Biochemist: The target is a PIN domain-containing protein from Pseudomonadota.

Target sequence: MTGALIDNDVLYKTAAFGVLGKMMASGPFRVQHYSMLGAAKYMITKRLTKRPPARGSSSALAEFEAAIAAISVLEPTDEEIRFAATLEFLAQELNLELDGGESILCAILLNRKSDYIFTGDKRAIRAVSGLLAQDNTLGLSEKIVCLEQIFMWLIQHADSTEVRTAICAEPTVDKSLANCFSCLSPTVQIESWREGLNSHIEDLKQRAPGVLATHN

Starting minibinder sequence: DPYEQYLLFKLERRRIRSLFEEFYFYVRDHPVSKEVKKDILKIVDIYEDLFDKQFEIVLEAFKSEKMPKEKEFLEKKYKKYKKEFKELKEDIK

Predicted structure:
């Protein structure tokens, strides 16, 4: 059973767009099981309340709480926390930006042999690539699914018009995605959306080699 | 061992944060009196003081072992965690 660990960035943005349930149902990279850290519920609830999307915080929170009922809450083991600390110190030595939530997700993925981490944090993705370059035995090769890959999957396996409508209704949630979907140019066709997403994915592959998932 | 002290520091931060988040959701989801909120915040302050003491233990361990890069990294983490606790306490209020 293919599983993904969802970081707070992806949880927040997909909830704010109103597509978190749609993402989970479409199963990017054939993911069937989703997990999150315990702090995610608080962090996303806070963010949606204090910085509500244009559609309003009440609707977004209700949708978020409904969707996360199907998400497993992870508690890291002492061994996983120890390994995360090792990753944090290595990242610091290499001048890489890896925060405590991301190091824990990496440690959990490696210890439990999870399939993917979903994250849109490009600093974290580059940091994971830097760690892999330093020690290619870490098992982090092709374990990251970025936000652009998630939305590439959504326009290919869900209603692409609904997806674009959701993103363009919330242009301040992720400006890069708003640009990819041509929110200011309503006559642009889906081929342009795919090209925009692919351009970002390829740029990220070049800046962070080895860590993006390649499976369709 | 300074790395073992750092591990304990990370464990304490996670435990305390989990407790504070449970208090936040409890206060949000239940009609609690101002007096109960005040008592909750007193408990929060006690645990934060224990966390500060654990920080000093790790800081001293890194200083004694002459680990200046790790000391600087610890100090950055501590400032971040204190900010997180401050925001969480405001959210409980």
């Amino acid at each position: 059973m293919t599983g993904a660990l969802i970081d707070n960035d992806v949880l927040y943005k997909t909830a704010a767009f109103g597509v978190l349930g749609k993402m989970m149902a479409s199963g990017p990279f054939r993911v069937q099981h989703y997990s999150m850290l315990g702090a995610a519920k608080y962090m996303i609830t806070k963010r949606l309340t204090k910085r509500p999307p244009a559609r309003g915080s009440s609707s977004a929170l209700a949708e978020f709480e409904a969707a996360i009922a199907a998400i497993s809450v992870l508690e890291p083991t002492d061994e996983e926390i120890r390994f995360a600390a090792t990753l944090e110190f290595l990242a610091q030595e290499l001048n890489l930006e890896l925060d405590g939530g991301e190091s824990i997700l990496c440690a959990i993925l490696l210890n439990r042999k999870s399939d993917y981490i979903f994250t849109g944090d490009k600093r974290a993705i580059r940091a994971v690539s830097g760690l892999l370059a330093q020690d290619n035995t870490l098992g982090l090769s092709e374990k990251i699914v970025c936000l652009e890959q998630i939305f590439m999957w959504l326009i290919q396996h869900a209603d692409s018009t609904e997806v674009r409508t959701a993103i363009c209704a919330e242009p301040t949630v992720d400006k890069s995605l708003a640009n990819c979907f041509s929110c200011l140019s309503p006559t642009v066709q889906i081929e342009s959306w795919r090209e925009g997403l692919n351009s970002h994915i390829e740029d990220l592959k070049q800046r962070a080699p080895g860590v993006l998932a390649t499976h369709n | 061992d300074p790395y073992e002290q750092y591990l304990l520091f990370k464990l304490e931060r996670r435990r305390i944060r989990s407790l504070f988040e449970e208090f936040y959701f409890y206060v949000r989801d239940h009609p609690v009196s101002k007096e109960v909120k005040k008592d909750i915040l007193k408990i929060v302050d006690i645990y934060e003081d224990l966390f500060d003491k654990q920080f000093e233990i790790v800081l001293e361990a890194f200083k004694s072992e002459k680990m200046p890069k790790e000391k600087e990294f610890l100090e950055k983490k501590y400032k971040k965690y204190k900010k997180e606790f401050k925001e969480l306490k405001e959210d409980i209020k």

Structural biologist: Every structure and every effect on binding here comes from computation, not from measurement.

Biochemist: The first candidate is E21I in the binder. What does it do?

Structural biologist: E21, in helix 1, lies against the target's A39 and Y42. The replacement is predicted to stabilize the complex and becomes the running best. Isoleucine keeps both contacts, although binder Y6 loses a hydrogen bond to target E88. A methyl group and an aromatic ring probably suit a hydrophobic neighbor better than a charged one.

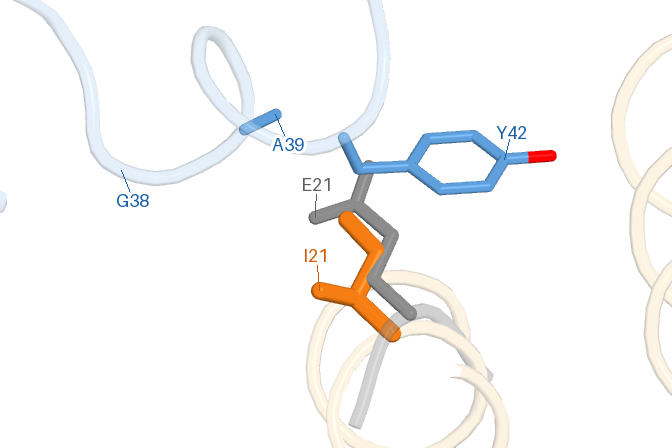
Binder E21I beside target G38, A39 and Y42, with the old side chain gray, the new one orange and target residues blue. Each close-up shows one of several predicted models, with close polar atoms joined by dashes; the text counts only contacts that most of the models share.

Biochemist: What about D91I?

Structural biologist: D91, in helix 3, hydrogen bonds to target Y42 and forms salt bridges with target K46 and K50. Predicted binding is far weaker, so aspartate stays. The variant cannot be placed reliably on the target, but isoleucine can make none of those polar interactions, which is the likely cost.

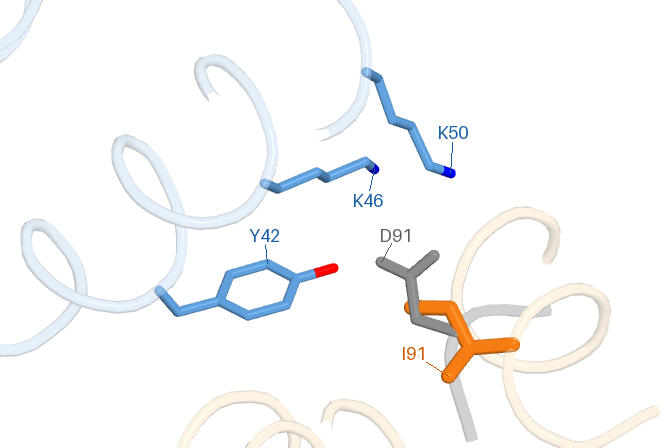
Binder D91I, laid onto the earlier design's pose, with target Y42, K46 and K50.

Biochemist: And Y24F?

Structural biologist: Y24, in helix 1, rests against target Y42. Removing its hydroxyl is predicted to be neutral, and the running best is unchanged. Phenylalanine still meets Y42, suggesting that the ring supplies this contact.

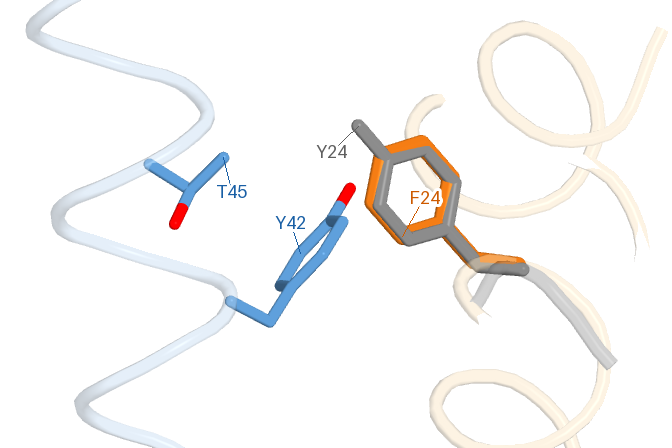
Binder Y24F with target Y42 and T45.

Biochemist: How does I21V fare?

Structural biologist: I21 spans target A39 and Y42. With valine, predicted affinity falls, so isoleucine remains. Valine touches Y42 but no longer reaches A39, and binder K10 loses contact with target A85. Being hydrophobic seems insufficient here if the side chain is too short.

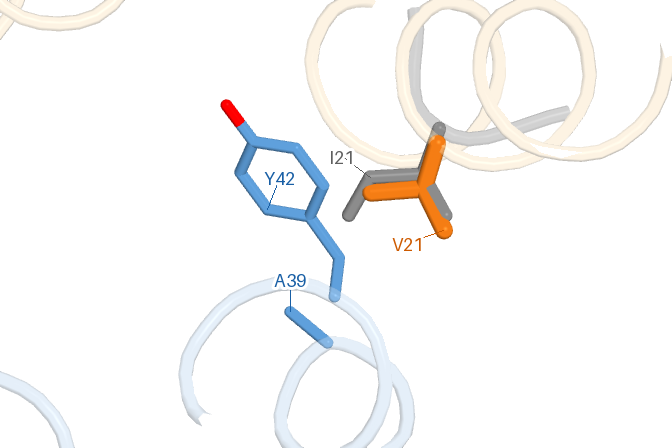
Binder I21V with target A39 and Y42.

Biochemist: What happens with Y3F/E70Y?

Structural biologist: Y3 in helix 1 and E70 in helix 3 both touch target F89, and E70 sits near the like charge of target E93. The pair comes out ahead in the prediction and is carried forward. F3 nestles against target R82, A85, T86 and F89, while Y70 has no consistent partner. Binder F62 also meets F89, and binder Y6 regains its bond to target E88. Broader packing or relief of charge repulsion could explain the gain; neither replacement can be credited alone.

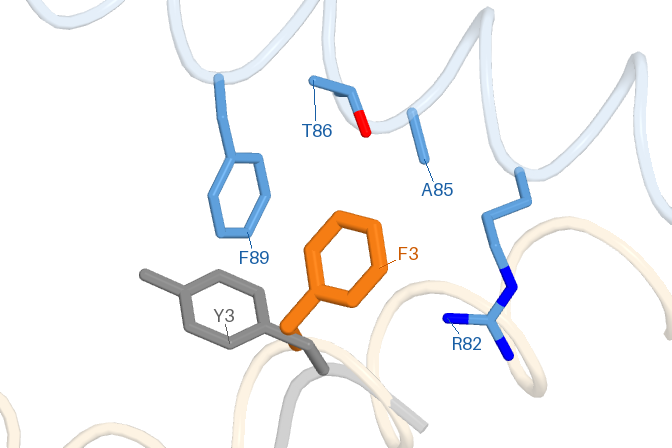
Binder Y3F with target R82, A85, T86 and F89.

Biochemist: What does F73Y do?

Structural biologist: F73, in helix 3, leans on target F89 and Q92. Predicted binding is about the same, and phenylalanine stays. Tyrosine keeps only Q92. Elsewhere, a salt bridge forms between binder R14 and target E75, while one between binder K77 and target E88 disappears. Such shifts may offset each other.

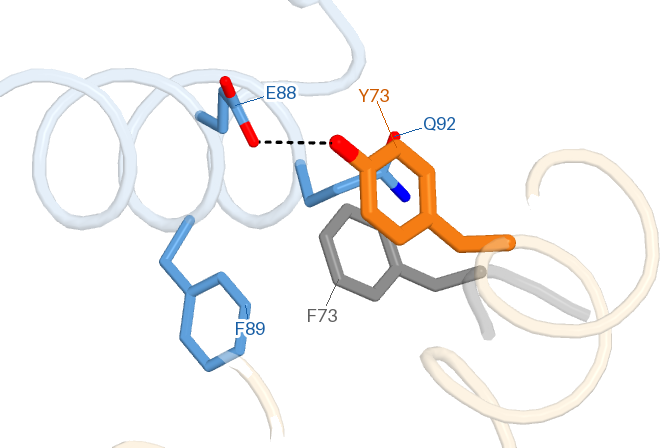
Binder F73Y with target E88, F89 and Q92.

Biochemist: And F62Y?

Structural biologist: F62 reaches target F89 from helix 2. This candidate comes out level in the prediction and is not kept. Tyrosine makes the same ring contact, so the hydroxyl apparently adds little.

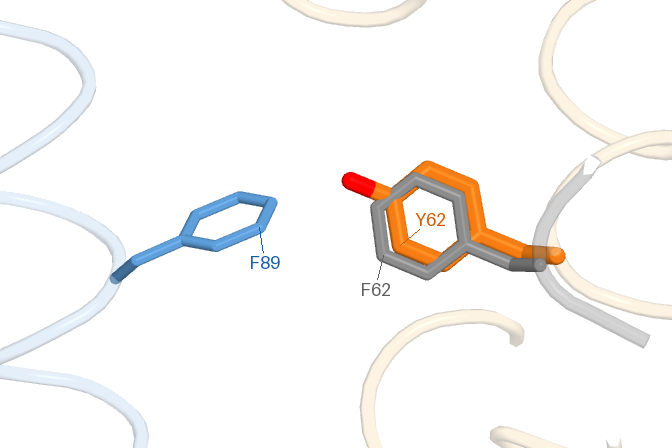
Binder F62Y with target F89.

Biochemist: How about F3L/L88F?

Structural biologist: F3 contacts target R82, A85, T86 and F89, and L88, in helix 3, touches target Y42. Together the replacements are predicted to destabilize the complex and are dropped. L3 retains only F89, whereas F88 still meets Y42. Leucine may cover that patch less well than a ring, but the added bulk at 88 could also contribute.

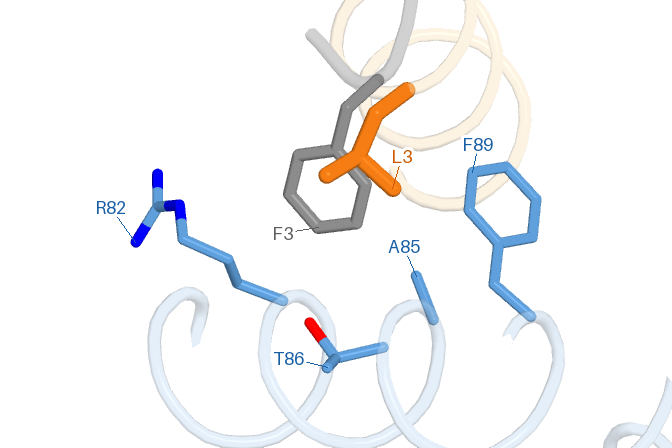
Binder F3L with target R82, A85, T86 and F89.

Biochemist: What comes of K69S/D91L?

Structural biologist: Both are in helix 3, where K69 grazes target Q92, and D91 bonds to target Y42 and K46. The pair is predicted to be strongly deleterious, so the running best stands. S69 only brushes target F89, and L91 has no stable contact. Far away, binder E4 loses its salt bridge to target R82, and binder K10 slips off target I81 and A85. Given D91I, losing the carboxylate is the likelier cause, though K69S is not tested alone.

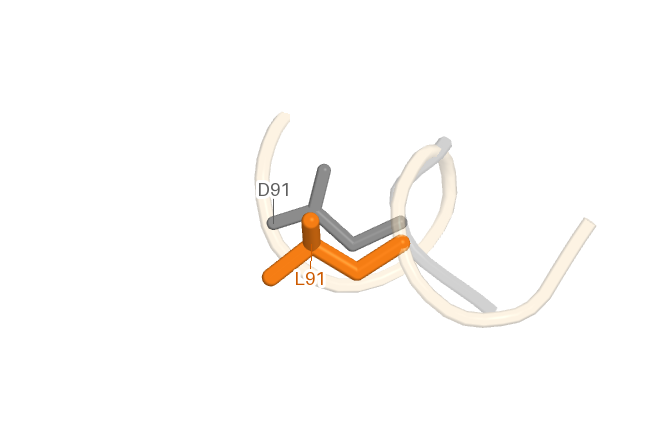
Binder D91L, with the old binder laid onto the new pose and no target residue near enough to draw.

Biochemist: What about L11I/R14V?

Structural biologist: In helix 1, L11 touches target I81, and R14 lies across target P76 and I81. Predicted affinity rises, and both replacements join the running best. I11 contacts target D78, I81 and R82, while V14 keeps I81. Binder R15 and Y6 gain hydrogen bonds to the target backbone at P76 and A85, respectively, although Y6 releases target E88 and binder F3 loses some packing. Compact, branched side chains may fit better around I81, but their separate shares are unknown.

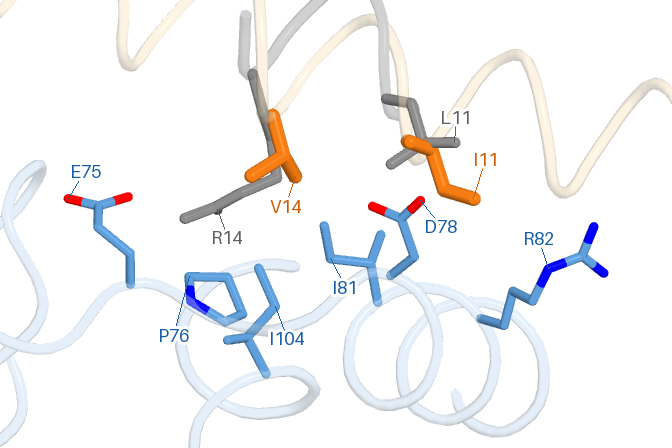
Binder L11I/R14V with target E75, P76, D78, I81, R82 and I104.

Biochemist: How does I21A/L88F compare?

Structural biologist: I21 sits against target A39 and Y42, and L88 also meets Y42. The candidate comes out behind in the prediction and is set aside. Both new residues touch Y42, but the A39 contact is gone, as are the hydrogen bonds from binder Y6 and R15 to the target backbone. Shortening residue 21 is a plausible cause, as with valine, though F88 may play a part.

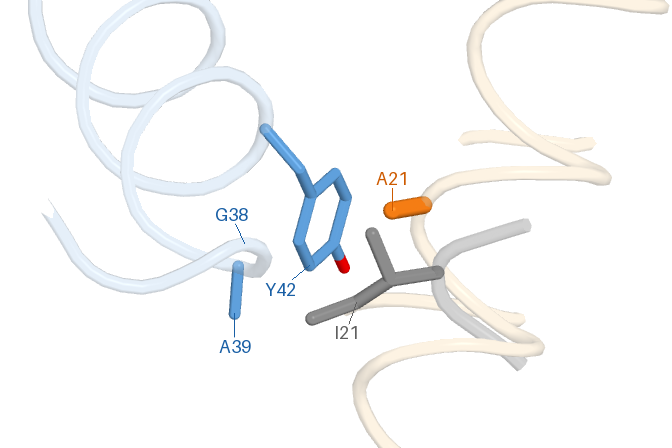
Binder I21A with target G38, A39 and Y42.

Biochemist: And I21A/E60K?

Structural biologist: Unlike I21, with its contacts to target A39 and Y42, E60 in helix 2 has no regular partner on the target. Predicted binding is weaker, and neither replacement is kept. K60 finds no partner either, and A21 again keeps only Y42. That points toward the alanine, without excluding an effect of the charge reversal.

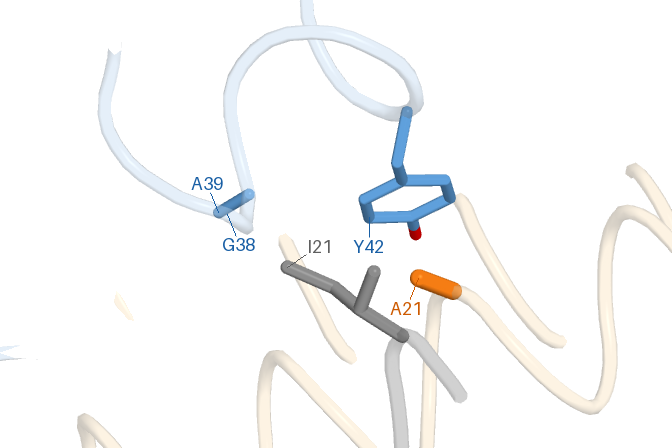
Binder I21A beside target G38, A39 and Y42.

Biochemist: What does K10R/F73Y do?

Structural biologist: K10, in helix 1, touches target A85 and forms a salt bridge with target E88, while F73 meets target F89 and Q92. The pair is predicted to be neutral and is not adopted. Both new residues reproduce those contacts, presumably because the positive charge and the aromatic ring are preserved.

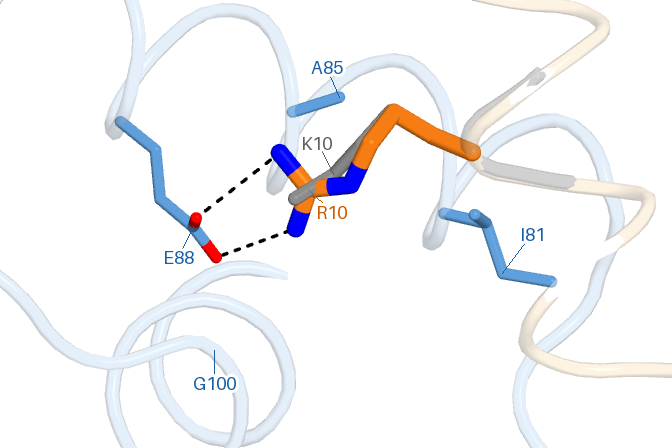
Binder K10R with target I81, A85, E88 and G100.

Biochemist: What about I21A by itself?

Structural biologist: I21 starts out bridging target A39 and Y42. Alanine alone is predicted to be deleterious, so isoleucine stays. A21 loses A39, and binder I11 loses target D78 and R82. This replacement is thus enough to lower predicted affinity without L88F or E60K, which supports the idea that position 21 needs reach as well as hydrophobicity.

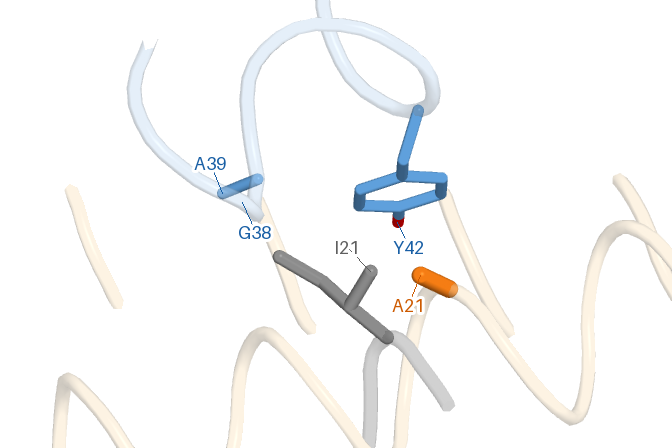
Binder I21A near target G38, A39 and Y42.

Biochemist: How does R17Q/V58A fare?

Structural biologist: R17, in helix 1, only skims target A39, and V58, in helix 2, makes no lasting target contact. Predicted affinity is essentially unchanged, and the running best stays. Q17 lightly touches target A39 and M43, and A58 remains unengaged. Both positions seem peripheral to the interface.

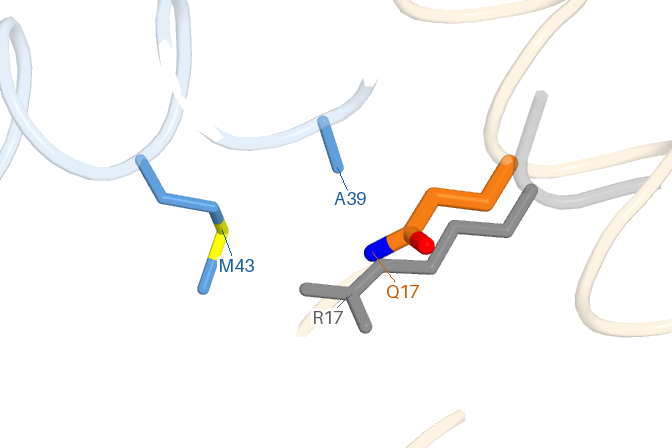
Binder R17Q with target A39 and M43.

Biochemist: And K10R alone?

Structural biologist: K10 lies against target A85 and pairs with target E88. Arginine comes out even in the prediction, so lysine is retained. Its contacts are the same, suggesting that either long, positive side chain serves.

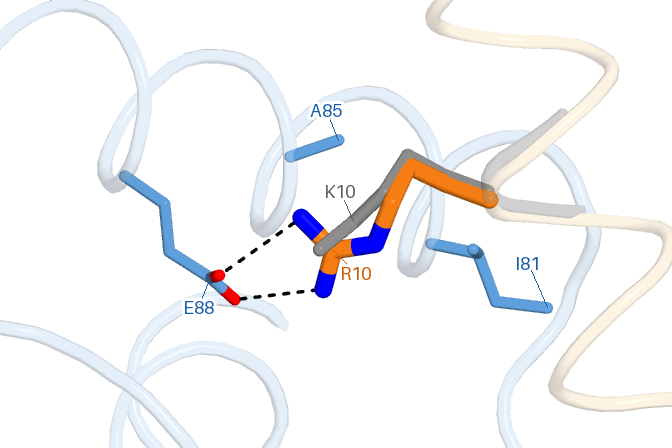
Binder K10R with target I81, A85 and E88.

Biochemist: Which design is best overall?

Structural biologist: The one carrying Y3F/L11I/R14V/E21I/E70Y. Its predicted binding is far stronger than the starting design's, and its interface is modelled with confidence.

Final sequence: DPFEQYLLFKIERVRIRSLFIEFYFYVRDHPVSKEVKKDILKIVDIYEDLFDKQFEIVLEAFKSEKMPKYKEFLEKKYKKYKKEFKELKEDIK

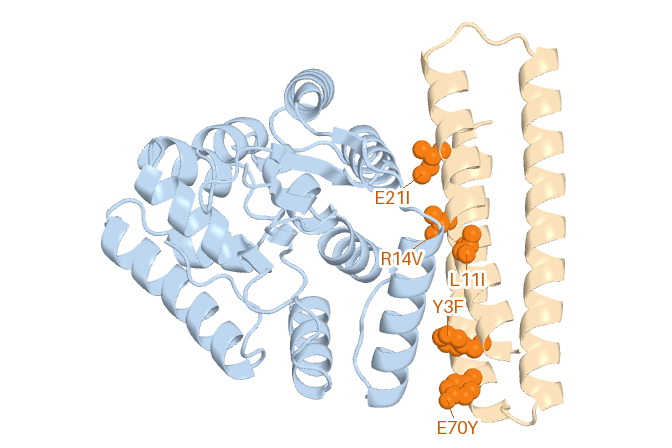
The final complex, with the target pale blue, the binder pale orange and side chains that differ from the start as orange spheres.

Biochemist: What does this target want from a binder?

Structural biologist: The predictions favor hydrophobic cover over two patches, with complementary charges alongside. At target A39 and Y42, they favor a nonpolar residue at binder position 21 long enough to reach both, with isoleucine the best of those tried. Binder Y24, F25 and L88 surround Y42. Binder D91 hydrogen bonds to that tyrosine and, along with binder E87, pairs with target K46.

At the patch from target I81 to F89, they favor binder I11 with V14 around I81, and binder F3 with Y70 near F89, each supported only as a pair. In the final model, Y70 touches F89 and hydrogen bonds to target E93, and the rings of binder Y6, F62 and F73 also gather around F89. Salt bridges join binder E4 to target R82, binder R15 to target D78, binder K10 and K77 to target E88, and binder K80 to target D99.

Exchanging phenylalanine and tyrosine at binder positions 24, 62 or 73, or lysine for arginine at 10, makes little predicted difference. The predictions disfavor shrinking I21, combining F3L with L88F and, above all, trading the carboxylate of D91 for a hydrophobic side chain.